# Nanobody designs against bacterial L-fuculose-phosphate aldolase

Target: MDILKQNIIAAKDDLILAARRAVSSGLQTGTGGNISVRVPGSGLMVVKASGVAFDECVHDNIVVTDFQGNVQEGNLKPTQEFVLHASLYEKYGNIGAIVHTHSPYSIAWTYTKKDLPLITQHAMLKLKHSIPNLSYDTPTIPKEGMLEIYKNMDEKSGLQAFLLEGHGIVAIGKSAVKACQTAELIEETAKIVYLDAVLKSTLKEL

Starting nanobody, numbered sequentially: DVQLQASGGGSVQAGGSLRLSCVASQNITDFYLMGWYRQVPGSQRERVALISDDDTLYAGSVEGRFTISRDNAKNSIYLQMNNLKPEDSAVYYCRANRGGSYWGQGTQVTVSS

Folding the sequences together gives this model.
Amino acid sequence: MDILKQNIIAAKDDLILAARRAVSSGLQTGTGGNISVRVPGSGLMVVKASGVAFDECVHDNIVVTDFQGNVQEGNLKPTQEFVLHASLYEKYGNIGAIVHTHSPYSIAWTYTKKDLPLITQHAMLKLKHSIPNLSYDTPTIPKEGMLEIYKNMDEKSGLQAFLLEGHGIVAIGKSAVKACQTAELIEETAKIVYLDAVLKSTLKEL
Amino acid sequence: DVQLQASGGGSVQAGGSLRLSCVASQNITDFYLMGWYRQVPGSQRERVALISDDDTLYAGSVEGRFTISRDNAKNSIYLQMNNLKPEDSAVYYCRANRGGSYWGQGTQVTVSS
Repeated sequence: MDILKQNIIAAKDDLILAARRAVSSGLQTGTGGNISVRVPGSGLMVVKASGVAFDECVHDNIVVTDFQGNVQEGNLKPTQEFVLHASLYEKYGNIGAIVHTHSPYSIAWTYTKKDLPLITQHAMLKLKHSIPNLSYDTPTIPKEGMLEIYKNMDEKSGLQAFLLEGHGIVAIGKSAVKACQTAELIEETAKIVYLDAVLKSTLKEL
Repeated sequence: DVQLQASGGGSVQAGGSLRLSCVASQNITDFYLMGWYRQVPGSQRERVALISDDDTLYAGSVEGRFTISRDNAKNSIYLQMNNLKPEDSAVYYCRANRGGSYWGQGTQVTVSS
């Protein structure tokens, strides 16, 4: 048995399960967003191909690549956010998966220019830190843009996610399902923050 | 360090049923997911079923016939295999994920026509 091939197969399956969960949870529609899973001990990741919807991921359309963009398997292009995924895996050995979704309540919150507050007891327990809201001048994060992400992750022990202004959620985890669950909690939190603000405004007028 | 013990394989005629069991050496709530894979000689292992909390993922060829389940108290997962076909003949492997994959030794399933 080729252990590397076995681990690649398993990582692809984990990606497929988490990607379907993200669609079912309403985190991502269409062909936007991206998701990757580290292949342990190999210097490789499996990643959703550009132009493939989360719920369309299958073994044959998932890209296997190293962190320098050398594709090992697949004929499709990796995610446009390749630098984000690869840089995080190179910097932090404990990251097993990364989920980036274009989630509407989270995107809406980014336009306030503020970090996302954790206003529920569940979010406070699970997330520990207000979610950083980061802004970049380009549609994809350049390598030098990763320095601000590193600063937040290094200063905030246990930080599991951040927001990209006008773009969405980036969640990390030790597994793909865990990263997806973090993204779900962030989108839920953003929705509750919005509803709280609306309800408070409505009551104030009564 | 994680040990997975698979059992319940055997020979059955087409249309029959089998139930596979996989017992873990540690509390299975520590795993991010578990599942069953199968392999025929000369082929790569293929996913049969995965389970993570309440989420499941089945191979299309077994959906509606196979059911994966967890029993946290017994540190076990199961695969109920109904309406078995000769194409289901394979060695079945249990898998757990906790920052990497852990694999059990296989259990042989043989379905005769």

All structures and effects on binding here are computed predictions, not measurements.

## The CDRs and the target's N-terminal helix

Under T29S/N97D/G99R, predicted affinity falls far below that of the starting design, which remains the incumbent. Thr29 in CDR1 has no stable contact, while in CDR3 Asn97 hydrogen-bonds to target Asp14 and Gly99 grazes target Pro40. An aspartate at 97 might repel Asp14, but the design has no reliable pose to check.

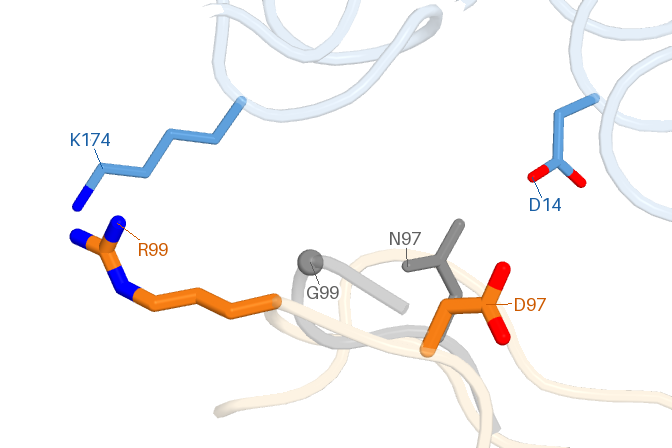
N97D and G99R overlaid on the earlier pose near target Asp14 and Lys174, with old side chains gray, new ones orange and target residues blue. The close-ups each come from a single predicted structure, whose polar contacts are dashed; the text goes by what most predictions agree on, which may be fewer bonds.

L50H/D53Q/R95V greatly impairs predicted binding. In the incumbent's CDR2, Leu50 rests against target Asp13 and Asp53 hydrogen-bonds to Gln181. CDR3's Arg95 lies against target Ala10 and forms a salt bridge with Asp14, which valine cannot do. The pose becomes uncertain, and no one mutation can be blamed.

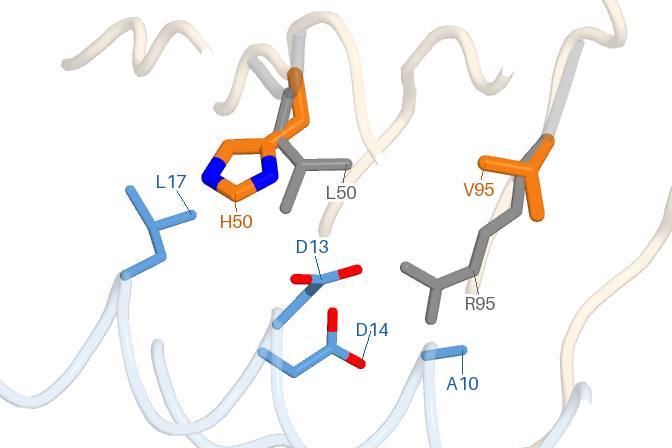
L50H and R95V overlaid on the earlier pose near target Ala10, Asp13, Asp14 and Leu17.

T29D/R98D: a worse predicted binder, with no dependable pose. Neither Thr29 nor CDR3's Arg98 holds a steady target contact, so the contacts do not explain the decline.

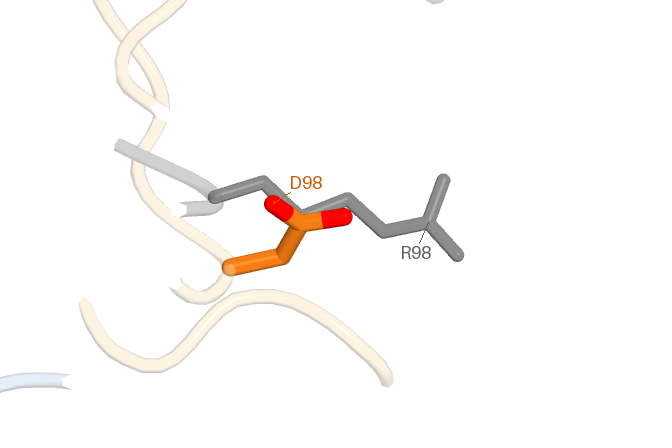
R98D, with no target residue near enough to draw.

Computed affinity with L33W/D55Q/T56I is greatly diminished. CDR1's Leu33, which sits against target Asp14, becomes much bulkier. In CDR2, Asp55 loses the charge it pairs with target Arg21, and Thr56 only brushes Leu17 to begin with. Crowding or the lost charge could explain why the design cannot be placed reliably.

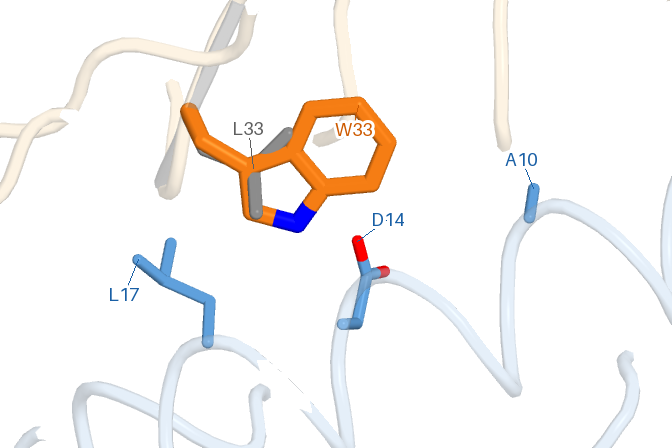
L33W overlaid on the earlier pose near target Ala10, Asp14 and Leu17.

Under D54G/N97S/R98D, predicted affinity goes up, and this design becomes the incumbent. CDR2 position 54 has no steady contact before or after. Ser97 only grazes target Asp14, where asparagine made a hydrogen bond, and Asp98 comes just within reach of target Lys174. An acid plausibly suits that lysine better than arginine does, though the three mutations share the result.

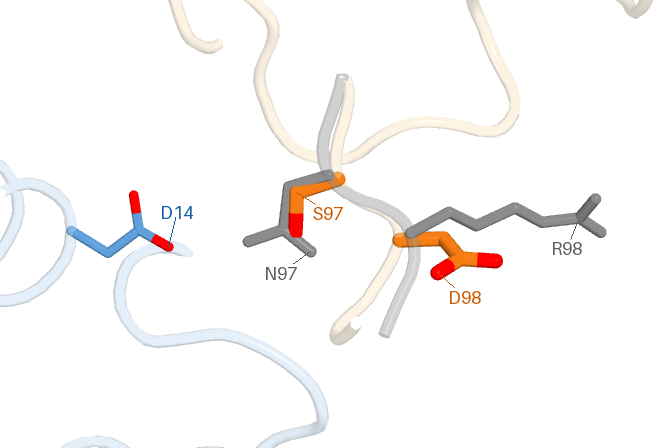
N97S and R98D near target Asp14.

The reversion S97N impairs predicted binding, so serine stays. Asn97 restores the hydrogen bond to target Asp14, and framework Trp103 gains one to Asn7, but CDR2's Leu57 comes away from target Ile16. The smaller serine may allow a better overall fit, worth more than the added hydrogen bonds.

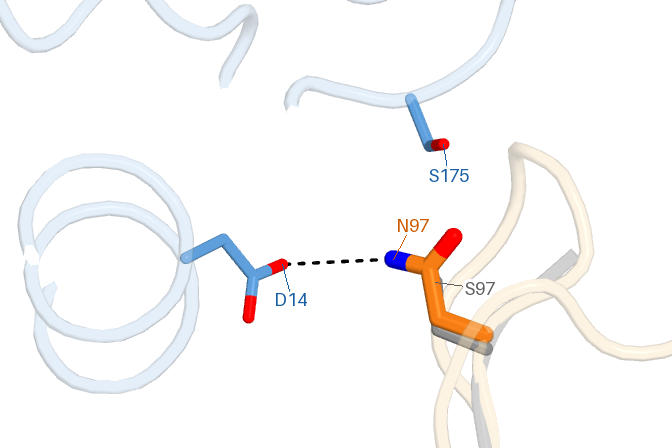
S97N near target Asp14 and Ser175.

## The surface around target Leu17, Ser175 and Val177

S52L: a far worse binder in the prediction. CDR2's Ser52 lightly touches target Leu17 and Val177, and leucine packs against Val177. Binder Arg47, Asp53 and Trp103 gain contacts, but Tyr37 and Leu50 stop packing against target Asp13, and Asp55 loses its salt bridge to Arg21. The larger side chain appears to push the nanobody out of its seat on the helix.

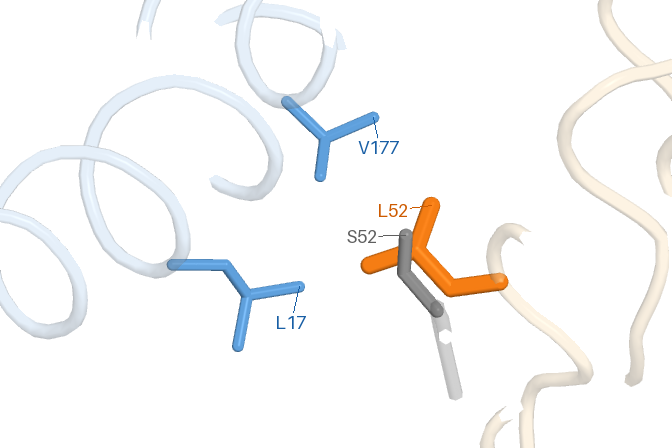
S52L near target Leu17 and Val177.

Modelled affinity with Y32M/L33R/L57W is far below the incumbent's, and no clear pose emerges. CDR1's Tyr32 had lain against target Lys174, Ser175 and Lys178, Leu33 had skimmed Asp14 and Leu17, and Leu57 had covered Ile16, Leu17 and Arg20. Tryptophan may be too large for that last patch, although the lost ring at 32 or the new charge at 33 could matter as much.

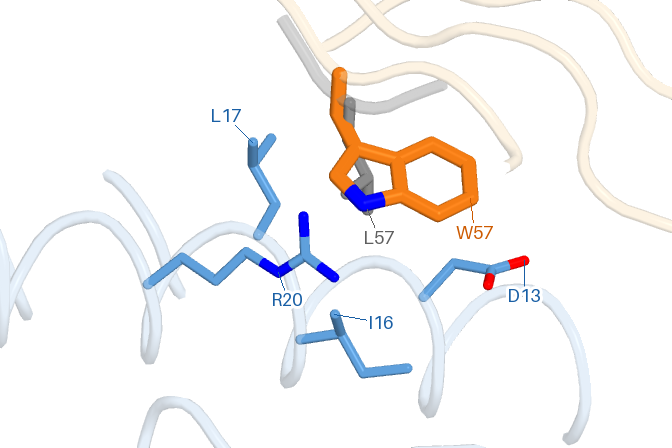
L57W overlaid on the earlier pose near target Asp13, Ile16, Leu17 and Arg20.

Under L33N/S52Y, expected affinity drops sharply. Both positions turn glancing contacts into closer ones: Asn33 hydrogen-bonds to target Asp14, and Tyr52 presses on Leu17 and Val177. Binder Asp53 also pairs with target Arg21. However, Tyr32 slips off target Lys174 and Ser175, and Leu57 off Ile16, again suggesting that bulk at 52 costs contacts elsewhere.

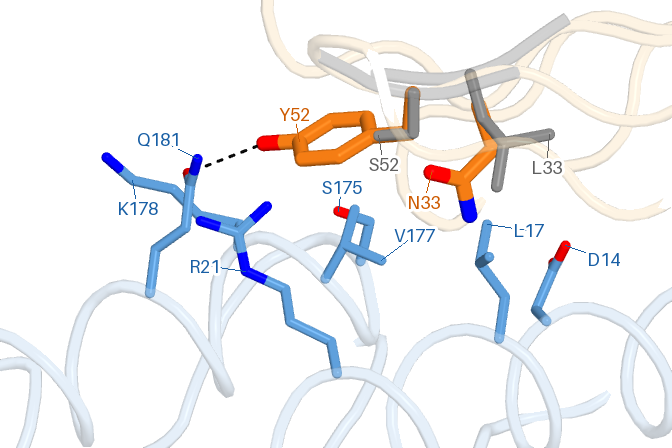
S52Y and L33N near target Asp14, Leu17, Arg21, Ser175, Val177 and Lys178.

T29D/Y32H improves predicted binding and is carried forward. Position 29 still has no stable contact. His32 keeps tyrosine's packing against target Lys174, Ser175 and Lys178 and adds a hydrogen bond to Ser175, while binder Asp98 now forms a salt bridge with Lys174. A compact polar ring seems to suit this loop, though histidine is not tested alone. T29D and R98D, unfavorable together earlier, now coexist in the incumbent, so their effect seems to depend on the surrounding sequence.

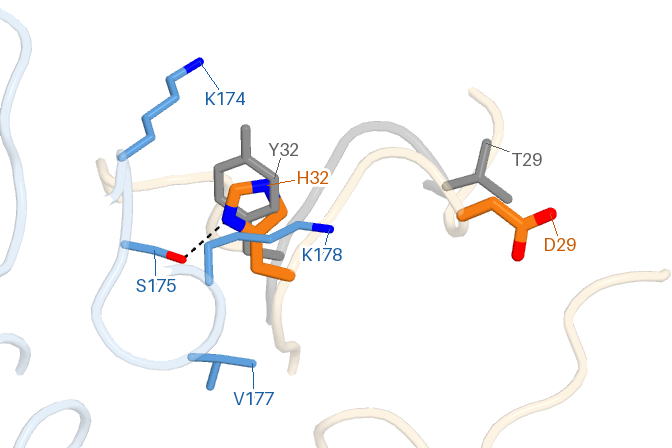
Y32H and T29D near target Lys174, Ser175, Val177 and Lys178.

D98R/G99A: a much weaker predicted binder, without a trustworthy pose. Arginine puts a positive charge where Asp98 paired with target Lys174. Alanine adds a methyl group where Gly99 skims target Pro40, Lys174 and Ser175. Both repulsion and a stiffer CDR3 are plausible causes.

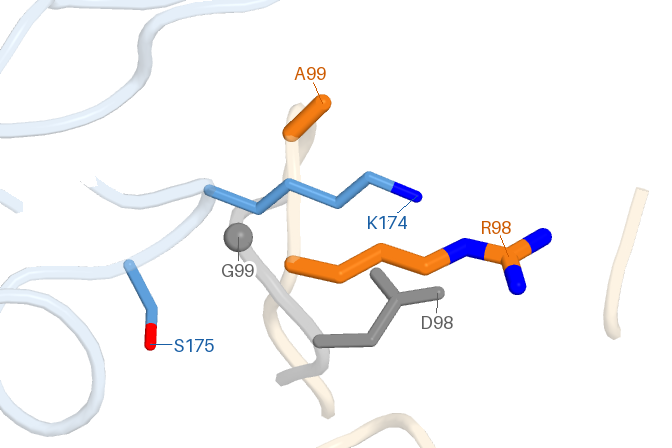
D98R and G99A near target Lys174 and Ser175.

Computed affinity with S52T/L57Y/G99R is greatly reduced, and the nanobody shifts position. Thr52 packs against target Val177, Tyr57 retains only Leu17 from leucine's patch, and Arg99 lies against target Asn94 instead of the loop residues glycine skimmed. Binder Trp103 gains a hydrogen bond to target Asn7, but His32 lets go of Ser175 and Tyr37 no longer packs on Asp13. All three side chains grow, which may be more than the original pose can accommodate.

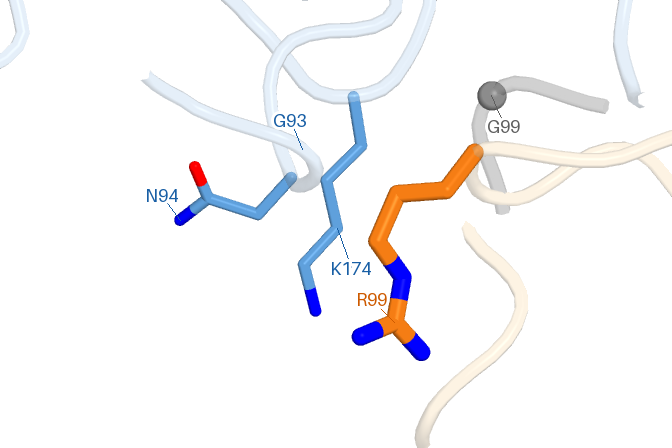
G99R near target Gly93, Asn94 and Lys174, with the old binder overlaid on the new pose.

## Contacts with target Asp13, Arg21 and Lys174

Under D53G, predicted affinity rises, giving a new incumbent. Asp53 had a salt bridge to target Arg21 and a hydrogen bond to Gln181, whereas glycine makes no steady contact. Binder Arg95 also leaves target Ala10, but framework Arg45 gains packing against Met1 and a backbone hydrogen bond to Gln6. A more flexible CDR2 may let the framework settle closer, with Asp55 still there to pair with Arg21.

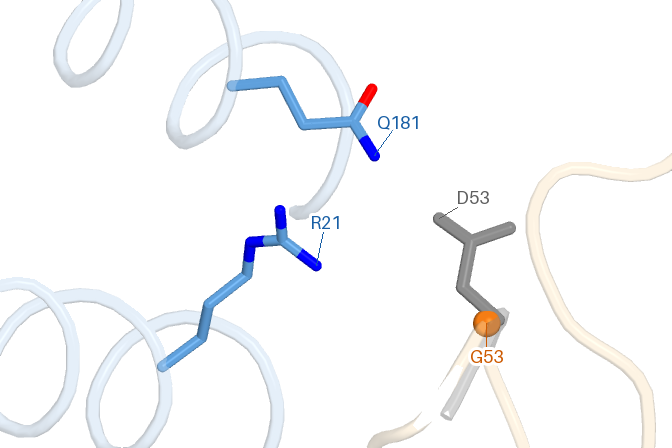
D53G near target Arg21 and Gln181.

L50N/L57I/D98E severely impairs modelled binding and leaves the pose unresolved. Asparagine makes position 50 polar, where leucine lay against target Asp13 and Leu17. Isoleucine changes the branching over target Ile16, Leu17 and Arg20, and glutamate lengthens the acid that reached Lys174. Two of these mutations are conservative, but their effects cannot be separated from L50N's.

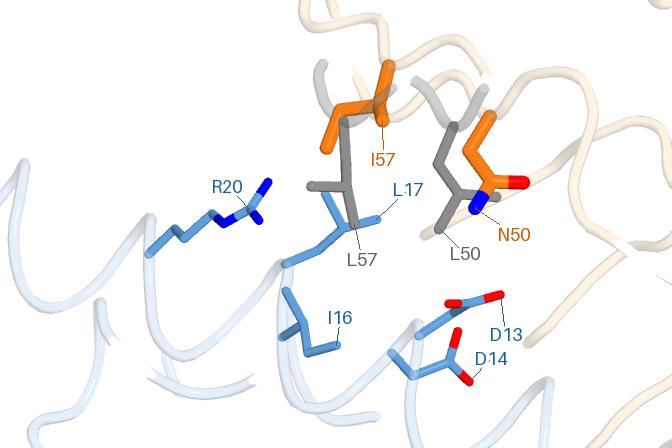
L57I and L50N near target Asp13, Asp14, Ile16, Leu17 and Arg20.

D98G: a far poorer predicted binder, with no convincing pose. This single mutation removes the side chain that pairs with target Lys174. The salt bridge therefore seems important in this background, though a second glycine beside Gly99 could also loosen CDR3.

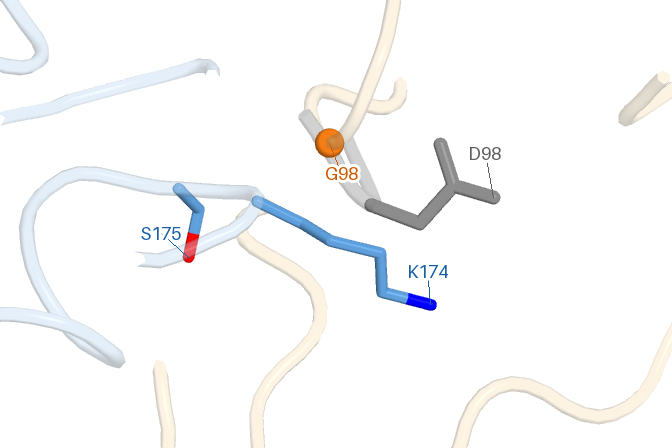
D98G near target Lys174 and Ser175.

Expected affinity with L50F/S97L/D98N is much diminished, and the placement is uncertain. Phenylalanine adds bulk over target Asp13 and Leu17, and leucine puts a hydrophobic group where Ser97 grazed Asp14. Asparagine keeps Asp98's shape but lacks its charge, consistent with target Lys174 favoring an acidic partner.

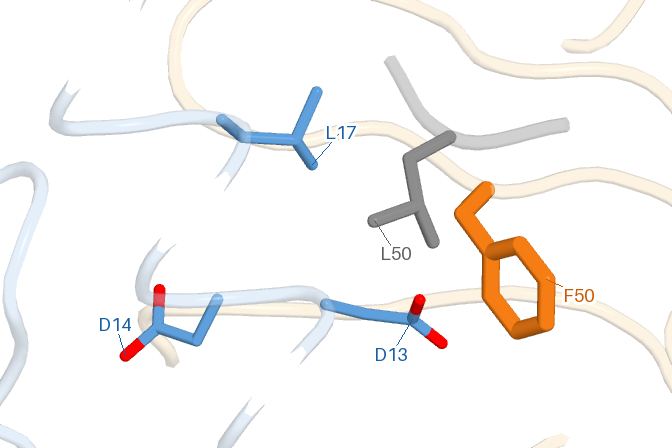
L50F near target Asp13, Asp14 and Leu17.

Under L50R/D55E/R95W, predicted affinity falls steeply, and the incumbent stays. Arginine replaces Leu50's nonpolar contact with target Leu17 and Asp13, glutamate lengthens the partner of Arg21, and tryptophan cannot reproduce Arg95's salt bridge to Asp14. With no reliable pose, any of these could be responsible.

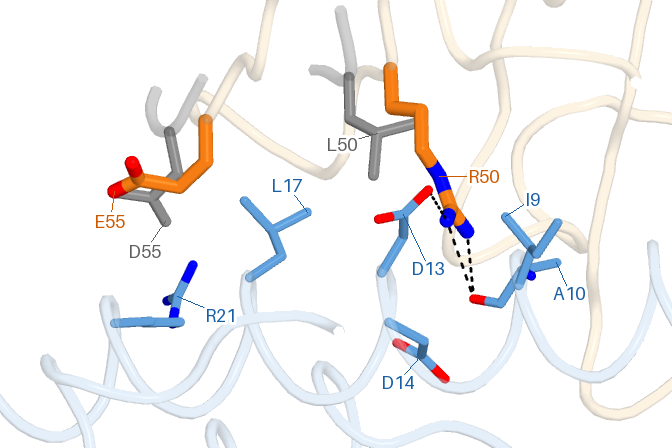
L50R and D55E near target Ile9, Ala10, Asp13, Asp14, Leu17 and Arg21.

## The whole interface

The best design carries T29D/Y32H/D53G/D54G/N97S/R98D. It has a confidently modelled interface and is predicted to bind far better than the starting nanobody.

Final sequence: DVQLQASGGGSVQAGGSLRLSCVASQNIDDFHLMGWYRQVPGSQRERVALISGGDTLYAGSVEGRFTISRDNAKNSIYLQMNNLKPEDSAVYYCRASDGGSYWGQGTQVTVSS

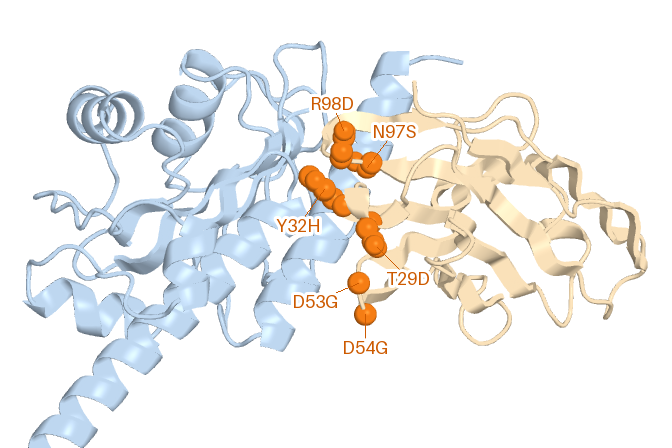
The final complex, with the target pale blue, the binder pale orange and side chains that differ from the start as orange spheres.

The predictions favor a binder that lies along the target's N-terminal helix and matches its charges: Arg47 and the hydrogen-bonding Tyr37 for target Asp13, Arg95 for Asp14, and Asp55 for Arg21. Leucines at 50 and 57 cover the nonpolar patch around target Ile16 and Leu17, while framework Gln44, Arg45 and Trp103 rest on the target's first residues. The framework is never mutated, and positions 50, 55, 57 and 95 change only in combinations, so their individual requirements are inferred.

At the target's Lys174–Ser175 loop, the predictions favor aspartate at binder position 98 and a hydrogen-bonding ring, histidine, at 32. They also favor small residues around these contacts: serine at 52 and 97, glycine at 53 and, less certainly, glycine at 54 and 99. They disfavor bulk at 52, removal of the acid at 98, and new local contacts that come at the cost of the fit along the helix.